Student: The target is a VapC family toxin from a type II toxin-antitoxin system of Hymenobacter. Which site are we looking at?

Tutor: A mostly helical surface with an adjoining strand and loops, mixing hydrophobic and charged side chains. The structures and changes in binding are all computed, not measured, and may be mistaken.

Student: Here is the target: MSGRFLLDTNIIIAFLGREPAVLAHLTQAEYFAISCITAGELRYGAHNSGRVEANPHRIDELLRDAIVLGYDEQTSDLYARCKINLKRKGRPINENDLWIAATAMQHGLTLVSRDNDFAATDNLSLVRW

And the starting minibinder, our current lead: MEEISIREILAEASLEELRAYLQFLMDSDDDESDQEFFAVLRVFLRMMRNESAEDAYEKRKRQ

Predicted complex (target, then binder):
Amino acid sequence: MSGRFLLDTNIIIAFLGREPAVLAHLTQAEYFAISCITAGELRYGAHNSGRVEANPHRIDELLRDAIVLGYDEQTSDLYARCKINLKRKGRPINENDLWIAATAMQHGLTLVSRDNDFAATDNLSLVRW
Amino acid sequence: MEEISIREILAEASLEELRAYLQFLMDSDDDESDQEFFAVLRVFLRMMRNESAEDAYEKRKRQ
């Protein structure tokens, strides 16, 4: 089934490494994007690692062709609502993950992540590839 | 017989053909197939982005 997805850093690295399940899902998607937080994580990781398939030049080229979603006032509102909700549950998540979740909610996208920390986030559509 | 260059294939491929080609390339693991995979992936990303823009335009026209 096709869908509209926001992809996190580990998913991007997985398809660059040709993980078959991730690639199959990606090629069937109707729409996918990444947040600017994920773009920053990819650029940092590329400089910090020696991975040939994800070197800084490749990441730069990839990001030119991908849809990268930034922040606005709606993102900041969703971030704050998400953060207070998780605090009240005693299940806080790190700041980067809060902004990624807010981006997914803002654009009506299903977040694709292997991180279990997102599971406590209300109103977040979440799948694992 | 002469082999068609990857550049020529990419210039004329449909989105569906690119999907199939990416799936074919995922079973190869040498340096040449890795560079080819990345080139095809970039074309696929551009086409997905372009189709999203066209869908938004067509949706506005129906309102």

The first step puts lysine in place of binder Phe37, which rests on target Arg18 and Leu23, and tyrosine in place of Arg49, which hydrogen-bonds to the target backbone at Arg64 and Asp65. What happens?

Tutor: Predicted affinity decreases sharply, with no reliable binding geometry. Losing a hydrophobic ring or the backbone bonds could be responsible.

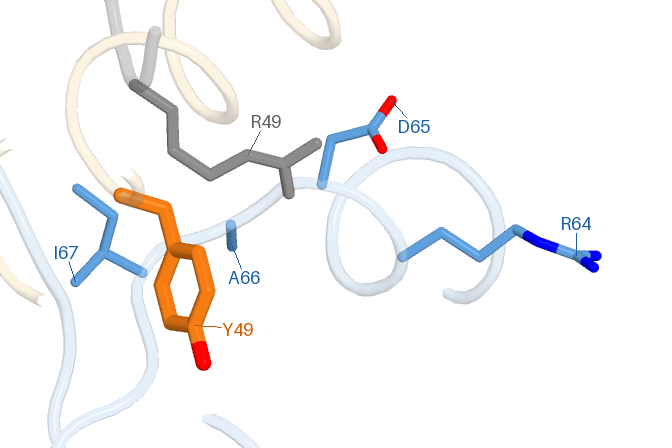
Tyrosine in place of Arg49 near target Arg64 to Ile67, with the old side chain gray, the new orange and the target blue. These views use one predicted model apiece and draw its polar contacts as dashes; the description keeps to bonds found in a majority of the models.

Student: What about lysine in place of both Arg42 and Arg49, leucine in place of Phe44 and alanine in place of Ser52? Arg42 pairs with target Glu61 and Asp65, while Phe44 and Ser52 touch target Phe32 and Tyr31, respectively.

Tutor: The modelled interaction gets weaker. The binder's placement is uncertain, so contacts cannot explain why.

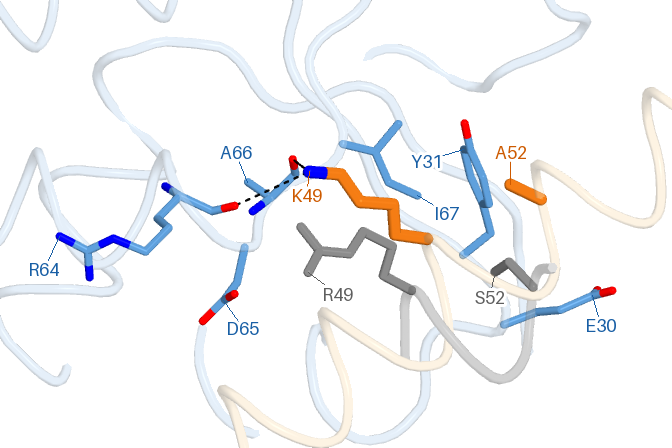
Lysine in place of Arg49 and alanine in place of Ser52, with target Tyr31 and Arg64 to Ile67.

Student: Now lysine in place of both Arg19 and Arg49, tyrosine in place of Phe37 and isoleucine in place of Leu41? Arg19 bonds to target Thr27's backbone, and Leu41 only grazes the target.

Tutor: Predicted affinity increases, making this the current lead. Tyr37 keeps the ring contacts, reaches target Leu16 and hydrogen-bonds to target Phe15's backbone. Binder Ile41, Phe44 and Leu45 all meet Phe15. Lys49 bonds to the target backbone at Arg64 and Ala66, while Lys19 merely touches Thr27. Better burial of Phe15 may help, but no substitution is isolated.

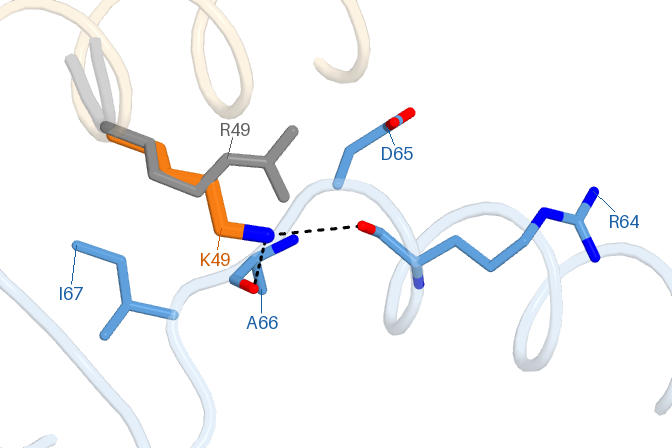
Lysine in place of Arg49 beside target Arg64 to Ile67.

Student: And phenylalanine in place of both Leu22, which touches target Thr27, and Arg42, with its salt bridges?

Tutor: The modelled interface deteriorates badly, leaving no trustworthy arrangement. A ring at 42 cannot pair with the target's acids, which may contribute.

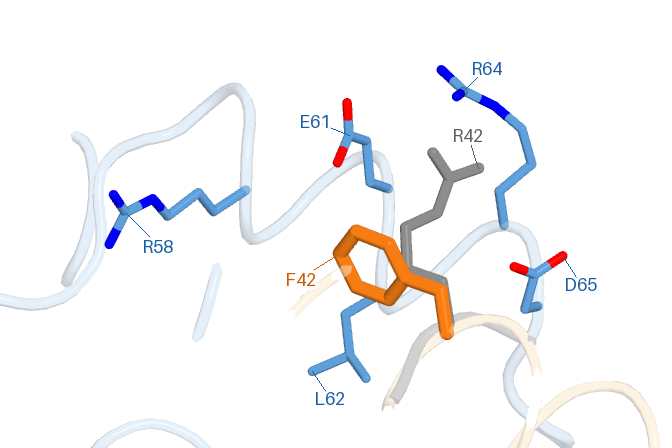
Phenylalanine in place of Arg42 near target Glu61 and Asp65.

Student: Suppose we put arginine in place of Gln23, now just brushing target Thr27, and valine in place of Glu32, which has no stable contact?

Tutor: The modelled interaction gets stronger, and both substitutions join the current lead. Arg23 still only brushes Thr27, but the backbones of binder Val32 and Asp29 now hydrogen-bond to target Arg18. Perhaps the loop sits better.

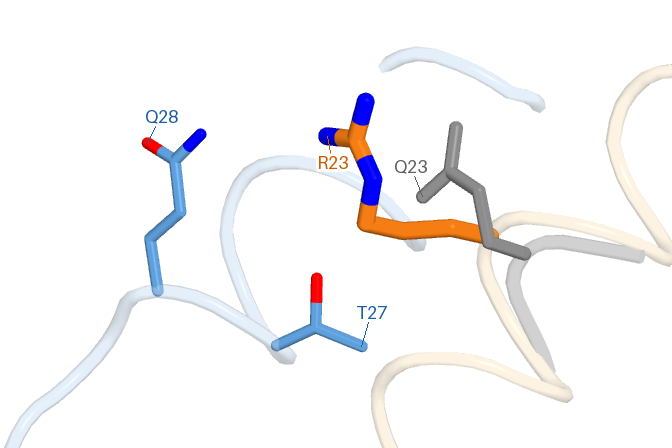
Arginine in place of Gln23 beside target Thr27 and Gln28.

Student: What about arginine in place of Leu22 and isoleucine in place of Arg23, both by target Thr27?

Tutor: Predicted affinity is much lower, without a dependable placement. A charge may fit poorly where leucine was packed, though that is conjecture.

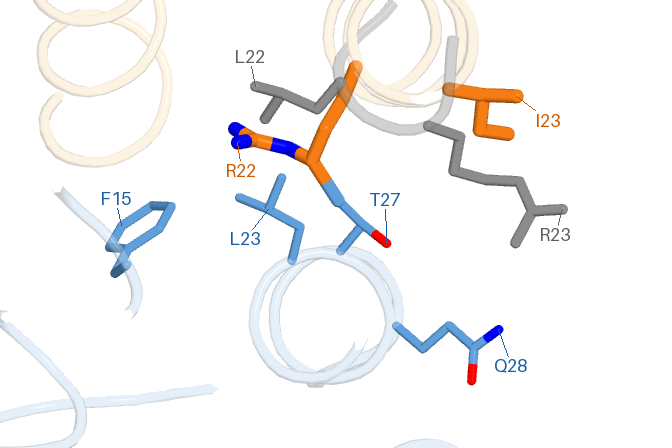
Arginine in place of Leu22 and isoleucine in place of Arg23, near target Leu23 and Thr27.

Student: Then isoleucine in place of Met26, lying against target Pro20, Leu23 and Ala24, and alanine in place of Ser52, against target Tyr31?

Tutor: The modelled interface improves, so the current lead takes both. Their partners are unchanged, leaving the gain unexplained by contacts. Isoleucine is less flexible than methionine and alanine favors helices, so either might help.

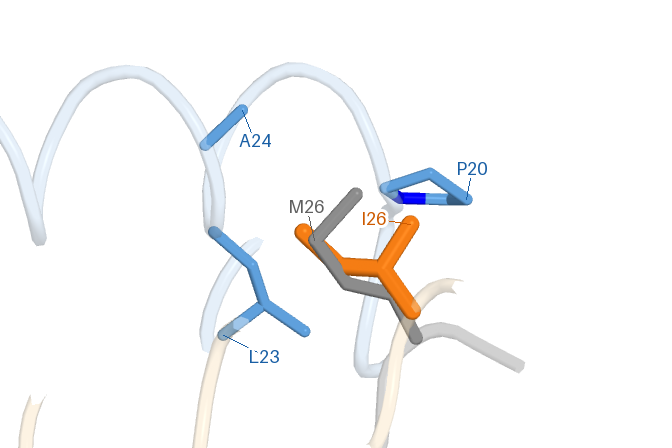
Isoleucine in place of Met26 against target Pro20, Leu23 and Ala24.

Student: How about arginine in place of Lys19, touching target Thr27, and lysine in place of Val32, whose backbone bonds to target Arg18?

Tutor: Predicted affinity decreases. Arg19 bonds to the target backbone at Thr27 and Ala29, and Lys32 keeps its backbone bond, but binder Ser33 loses its own to Arg18. Positive charge near that arginine may unsettle the loop.

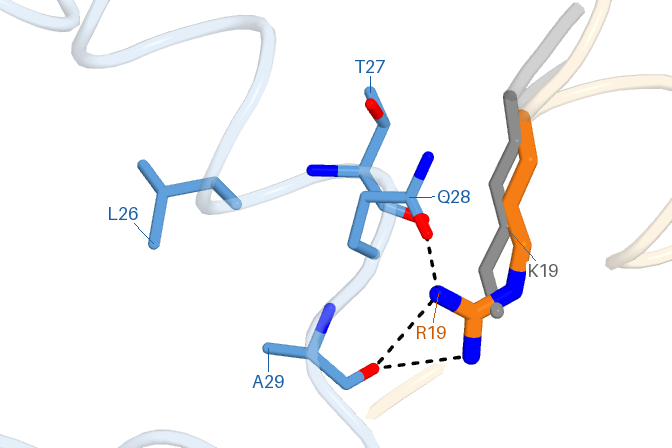
Arginine in place of Lys19 near target Thr27 and Ala29.

Student: And threonine in place of Phe44 with phenylalanine in place of Leu45? Both old residues contact target Phe15 and Phe32.

Tutor: The modelled interaction gets weaker. Phe45 additionally reaches target Ile12 and Ala66, but Thr44 scarcely meets Phe32. The new ring apparently cannot compensate for the lost one.

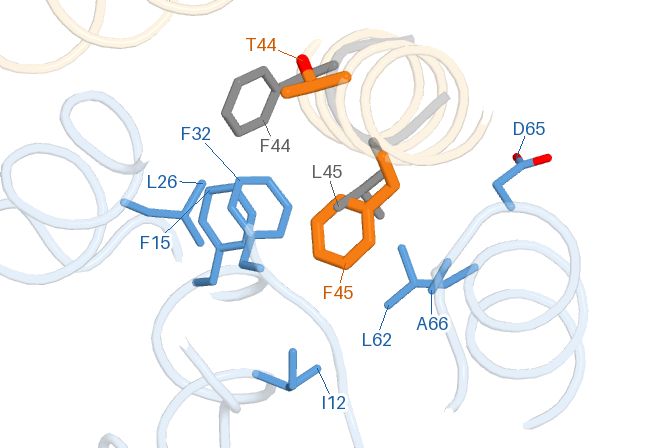
Threonine in place of Phe44 and phenylalanine in place of Leu45, near target Phe15, Phe32 and Leu62.

Student: What of phenylalanine in place of Leu22, by target Thr27, and glutamine in place of Arg42, paired with target Glu61 and Asp65?

Tutor: Predicted affinity is lower. Phe22 adds contact with target Leu23, but neutral Gln42 forms no salt bridges. Binder Arg23, which hydrogen-bonds to Thr27 in the current lead, also lets go. Either loss could matter.

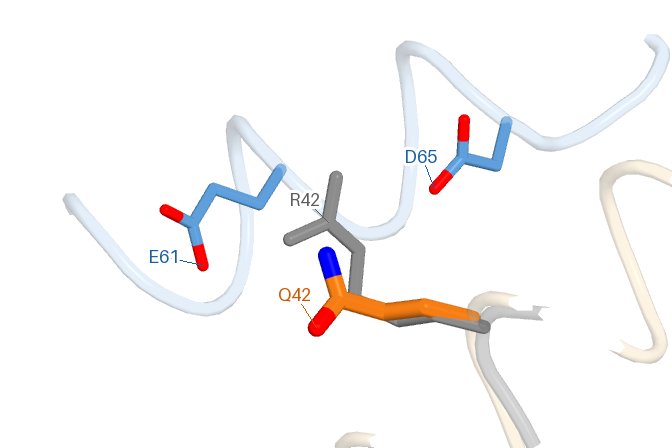
Glutamine in place of Arg42 near target Glu61 and Asp65.

Student: Consider tyrosine in place of both Val32 and Gln35, histidine in place of Met48 and tryptophan in place of Lys49. In order, the old residues bond to target Arg18, graze Arg58, touch Phe32 and bond to the backbone at Arg64 and Ala66.

Tutor: The modelled interface deteriorates severely, and no credible complex emerges. The rings may crowd the site, but the cause is unresolved.

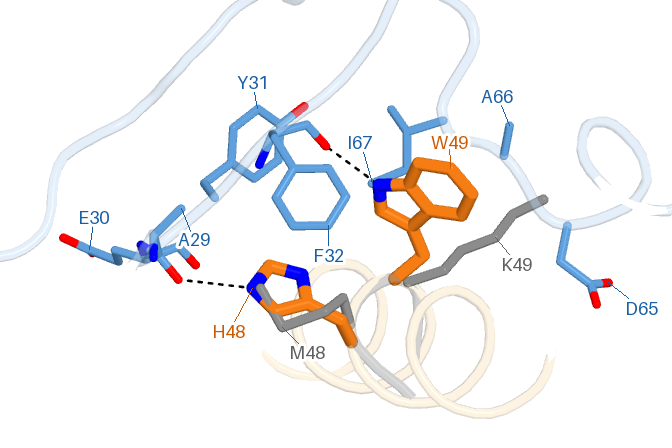
Histidine in place of Met48 and tryptophan in place of Lys49, near target Phe32, Ala66 and Ile67.

Student: And phenylalanine in place of both Ile26, on target Pro20, Leu23 and Ala24, and Val32, by target Arg18?

Tutor: Predicted affinity decreases. Phe32 of the binder keeps the backbone bond, while Phe26 loses Ala24. A flat ring may fit that patch less well than an aliphatic chain.

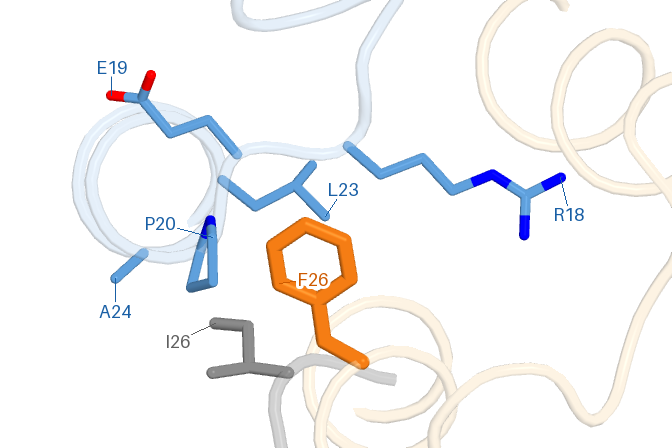
Phenylalanine in place of Ile26 near target Pro20, Leu23 and Ala24.

Student: What about valine in place of Ile41, on target Phe15, and methionine in place of Arg46, salt-bridged to target Asp65?

Tutor: Predicted affinity is essentially unchanged, and the current lead stays. Both new residues touch the same partners. The salt bridge looks dispensable, perhaps because binder Arg42 also engages Asp65.

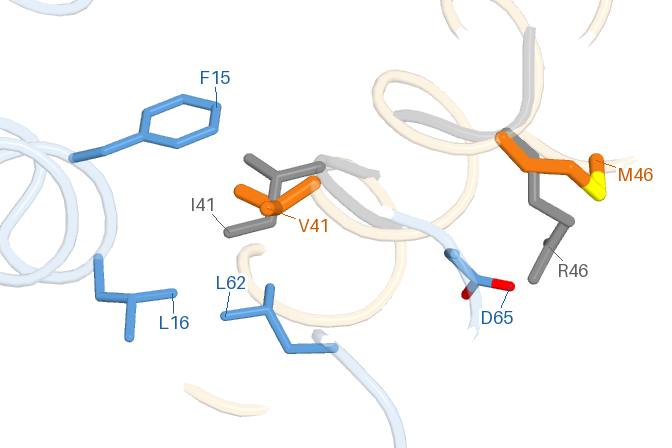
Valine in place of Ile41 and methionine in place of Arg46, near target Phe15 and Asp65.

Student: At those same contacts, phenylalanine in place of Ile41 and asparagine in place of Arg46?

Tutor: The modelled interaction gets much weaker. Asn46 still touches target Asp65 and Phe41 reaches target Leu26, but binder Tyr37 and Phe38 lose target Leu16, and Phe44 loses target Phe15. The ring probably displaces its neighbors, though asparagine may also destabilize the helix.

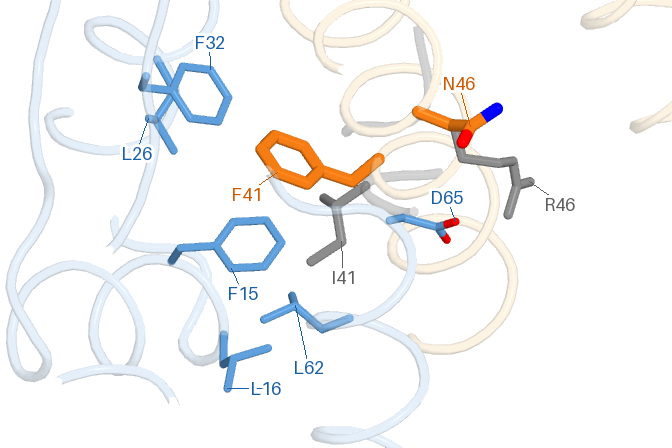
Phenylalanine in place of Ile41 and asparagine in place of Arg46, near target Phe15, Leu26 and Asp65.

Student: Take asparagine in place of Arg23, aspartate in place of Ser33, arginine in place of Asp34 and glutamine in place of Arg46. The old residues bond to target Thr27, Arg18, Arg58 and Asp65, respectively.

Tutor: The modelled interface deteriorates. Asn23 still bonds to Thr27, Gln46 hardly reaches Asp65, and Arg34 pairs with target Glu53 instead of Arg58. Binder residues 32 and 33 both release Arg18, a plausible cost.

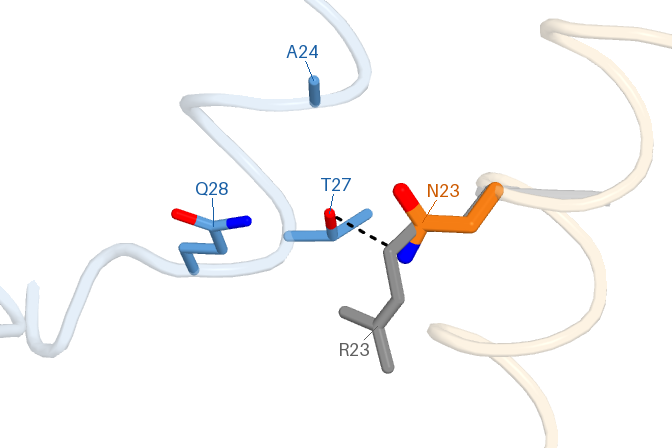
Asparagine in place of Arg23 beside target Thr27.

Student: How about leucine in place of Phe44, isoleucine in place of Leu45, lysine in place of Met47 and arginine in place of Lys49? The first two cover target Phe15 and Phe32, Met47 has no lasting contact, and Lys49 bonds to the target backbone.

Tutor: Predicted affinity is far lower. Arg49 makes backbone bonds and Lys47 stays free, but neither Leu44 nor Ile45 reaches Phe15. Uncovering that ring is a likely cause.

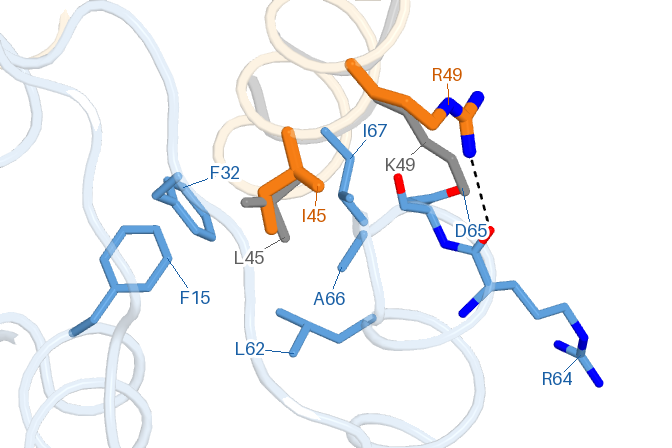
Isoleucine in place of Leu45 and arginine in place of Lys49, near target Phe15, Phe32 and Arg64 to Ile67.

Student: And alanine in place of Glu16, Leu45 and Met48, with arginine in place of Glu54? The glutamates have no stable contacts, while Leu45 and Met48 rest on target Phe32.

Tutor: Predicted affinity decreases steeply, and the binder has no well-defined position. Alanines are probably too short to fill the hydrophobic contact.

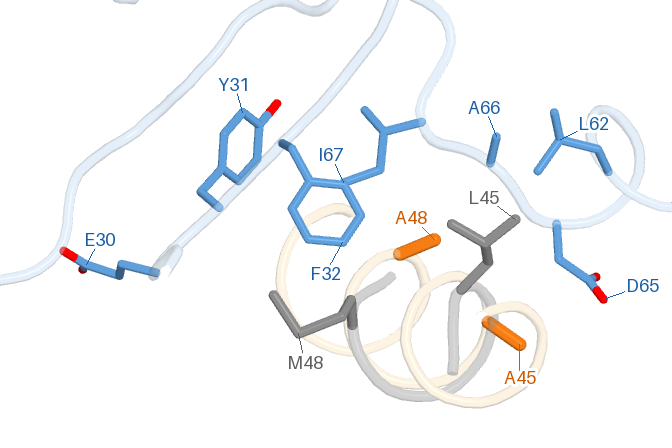
Alanine in place of Leu45 and Met48, near target Phe32 and Leu62.

Student: What about asparagine in place of Ser33, glutamate in place of Arg42, leucine in place of Phe44 and arginine in place of Leu45? The old residues engage target Arg18, the acidic pair and the phenylalanines.

Tutor: The modelled interaction gets far weaker, and the binder shifts. Asn33 keeps its backbone bond and Leu44 retains hydrophobic contacts, but Glu42 disengages and Arg45 touches only target Leu62. Repulsion from the acids and a charge in the hydrophobic patch are plausible reasons.

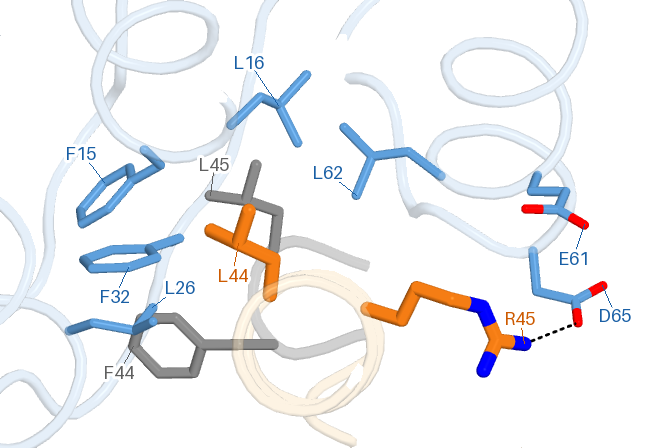
Leucine in place of Phe44 and arginine in place of Leu45, near target Phe15, Phe32 and Leu62, with the old binder overlaid on the new pose.

Student: Which design is best overall?

Tutor: The one combining the third, fifth and seventh steps, with a confidently modelled interface and much higher predicted affinity than the start: MEEISIREILAEASLEELKAYLRFLIDSDDDVSDQEYFAVIRVFLRMMKNEAAEDAYEKRKRQ

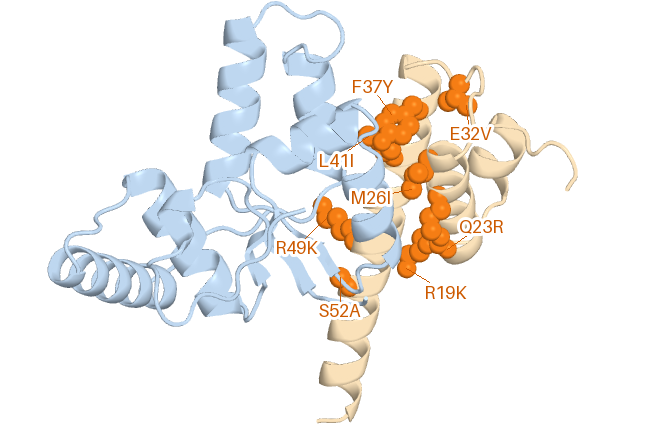
The final complex, with the target pale blue, the binder pale orange and side chains that differ from the start as orange spheres.

Student: So what does this target want?

Tutor: The predictions favor hydrophobic cover for target Phe15, Leu16, Phe32 and Leu62, supplied by binder Tyr37, Phe38, Phe44, Leu45 and Met48, with isoleucine or valine at 41. They also favor aliphatic side chains at binder positions 22 and 26, an uncharged residue at 32 in a loop that bonds to target Arg18, and polar contact with target Thr27. Binder Asp34 complements target Arg58, Arg42 pairs with target Glu61 and Asp65, and Lys49 bonds to the nearby backbone. Arg46 appears replaceable by methionine.

They argue against rings at binder positions 26, 41 and 49, a smaller residue at 44, alanine or a charge at 45, and losing the positive charge at 42. Since the substitutions come in groups, each of these preferences is an inference.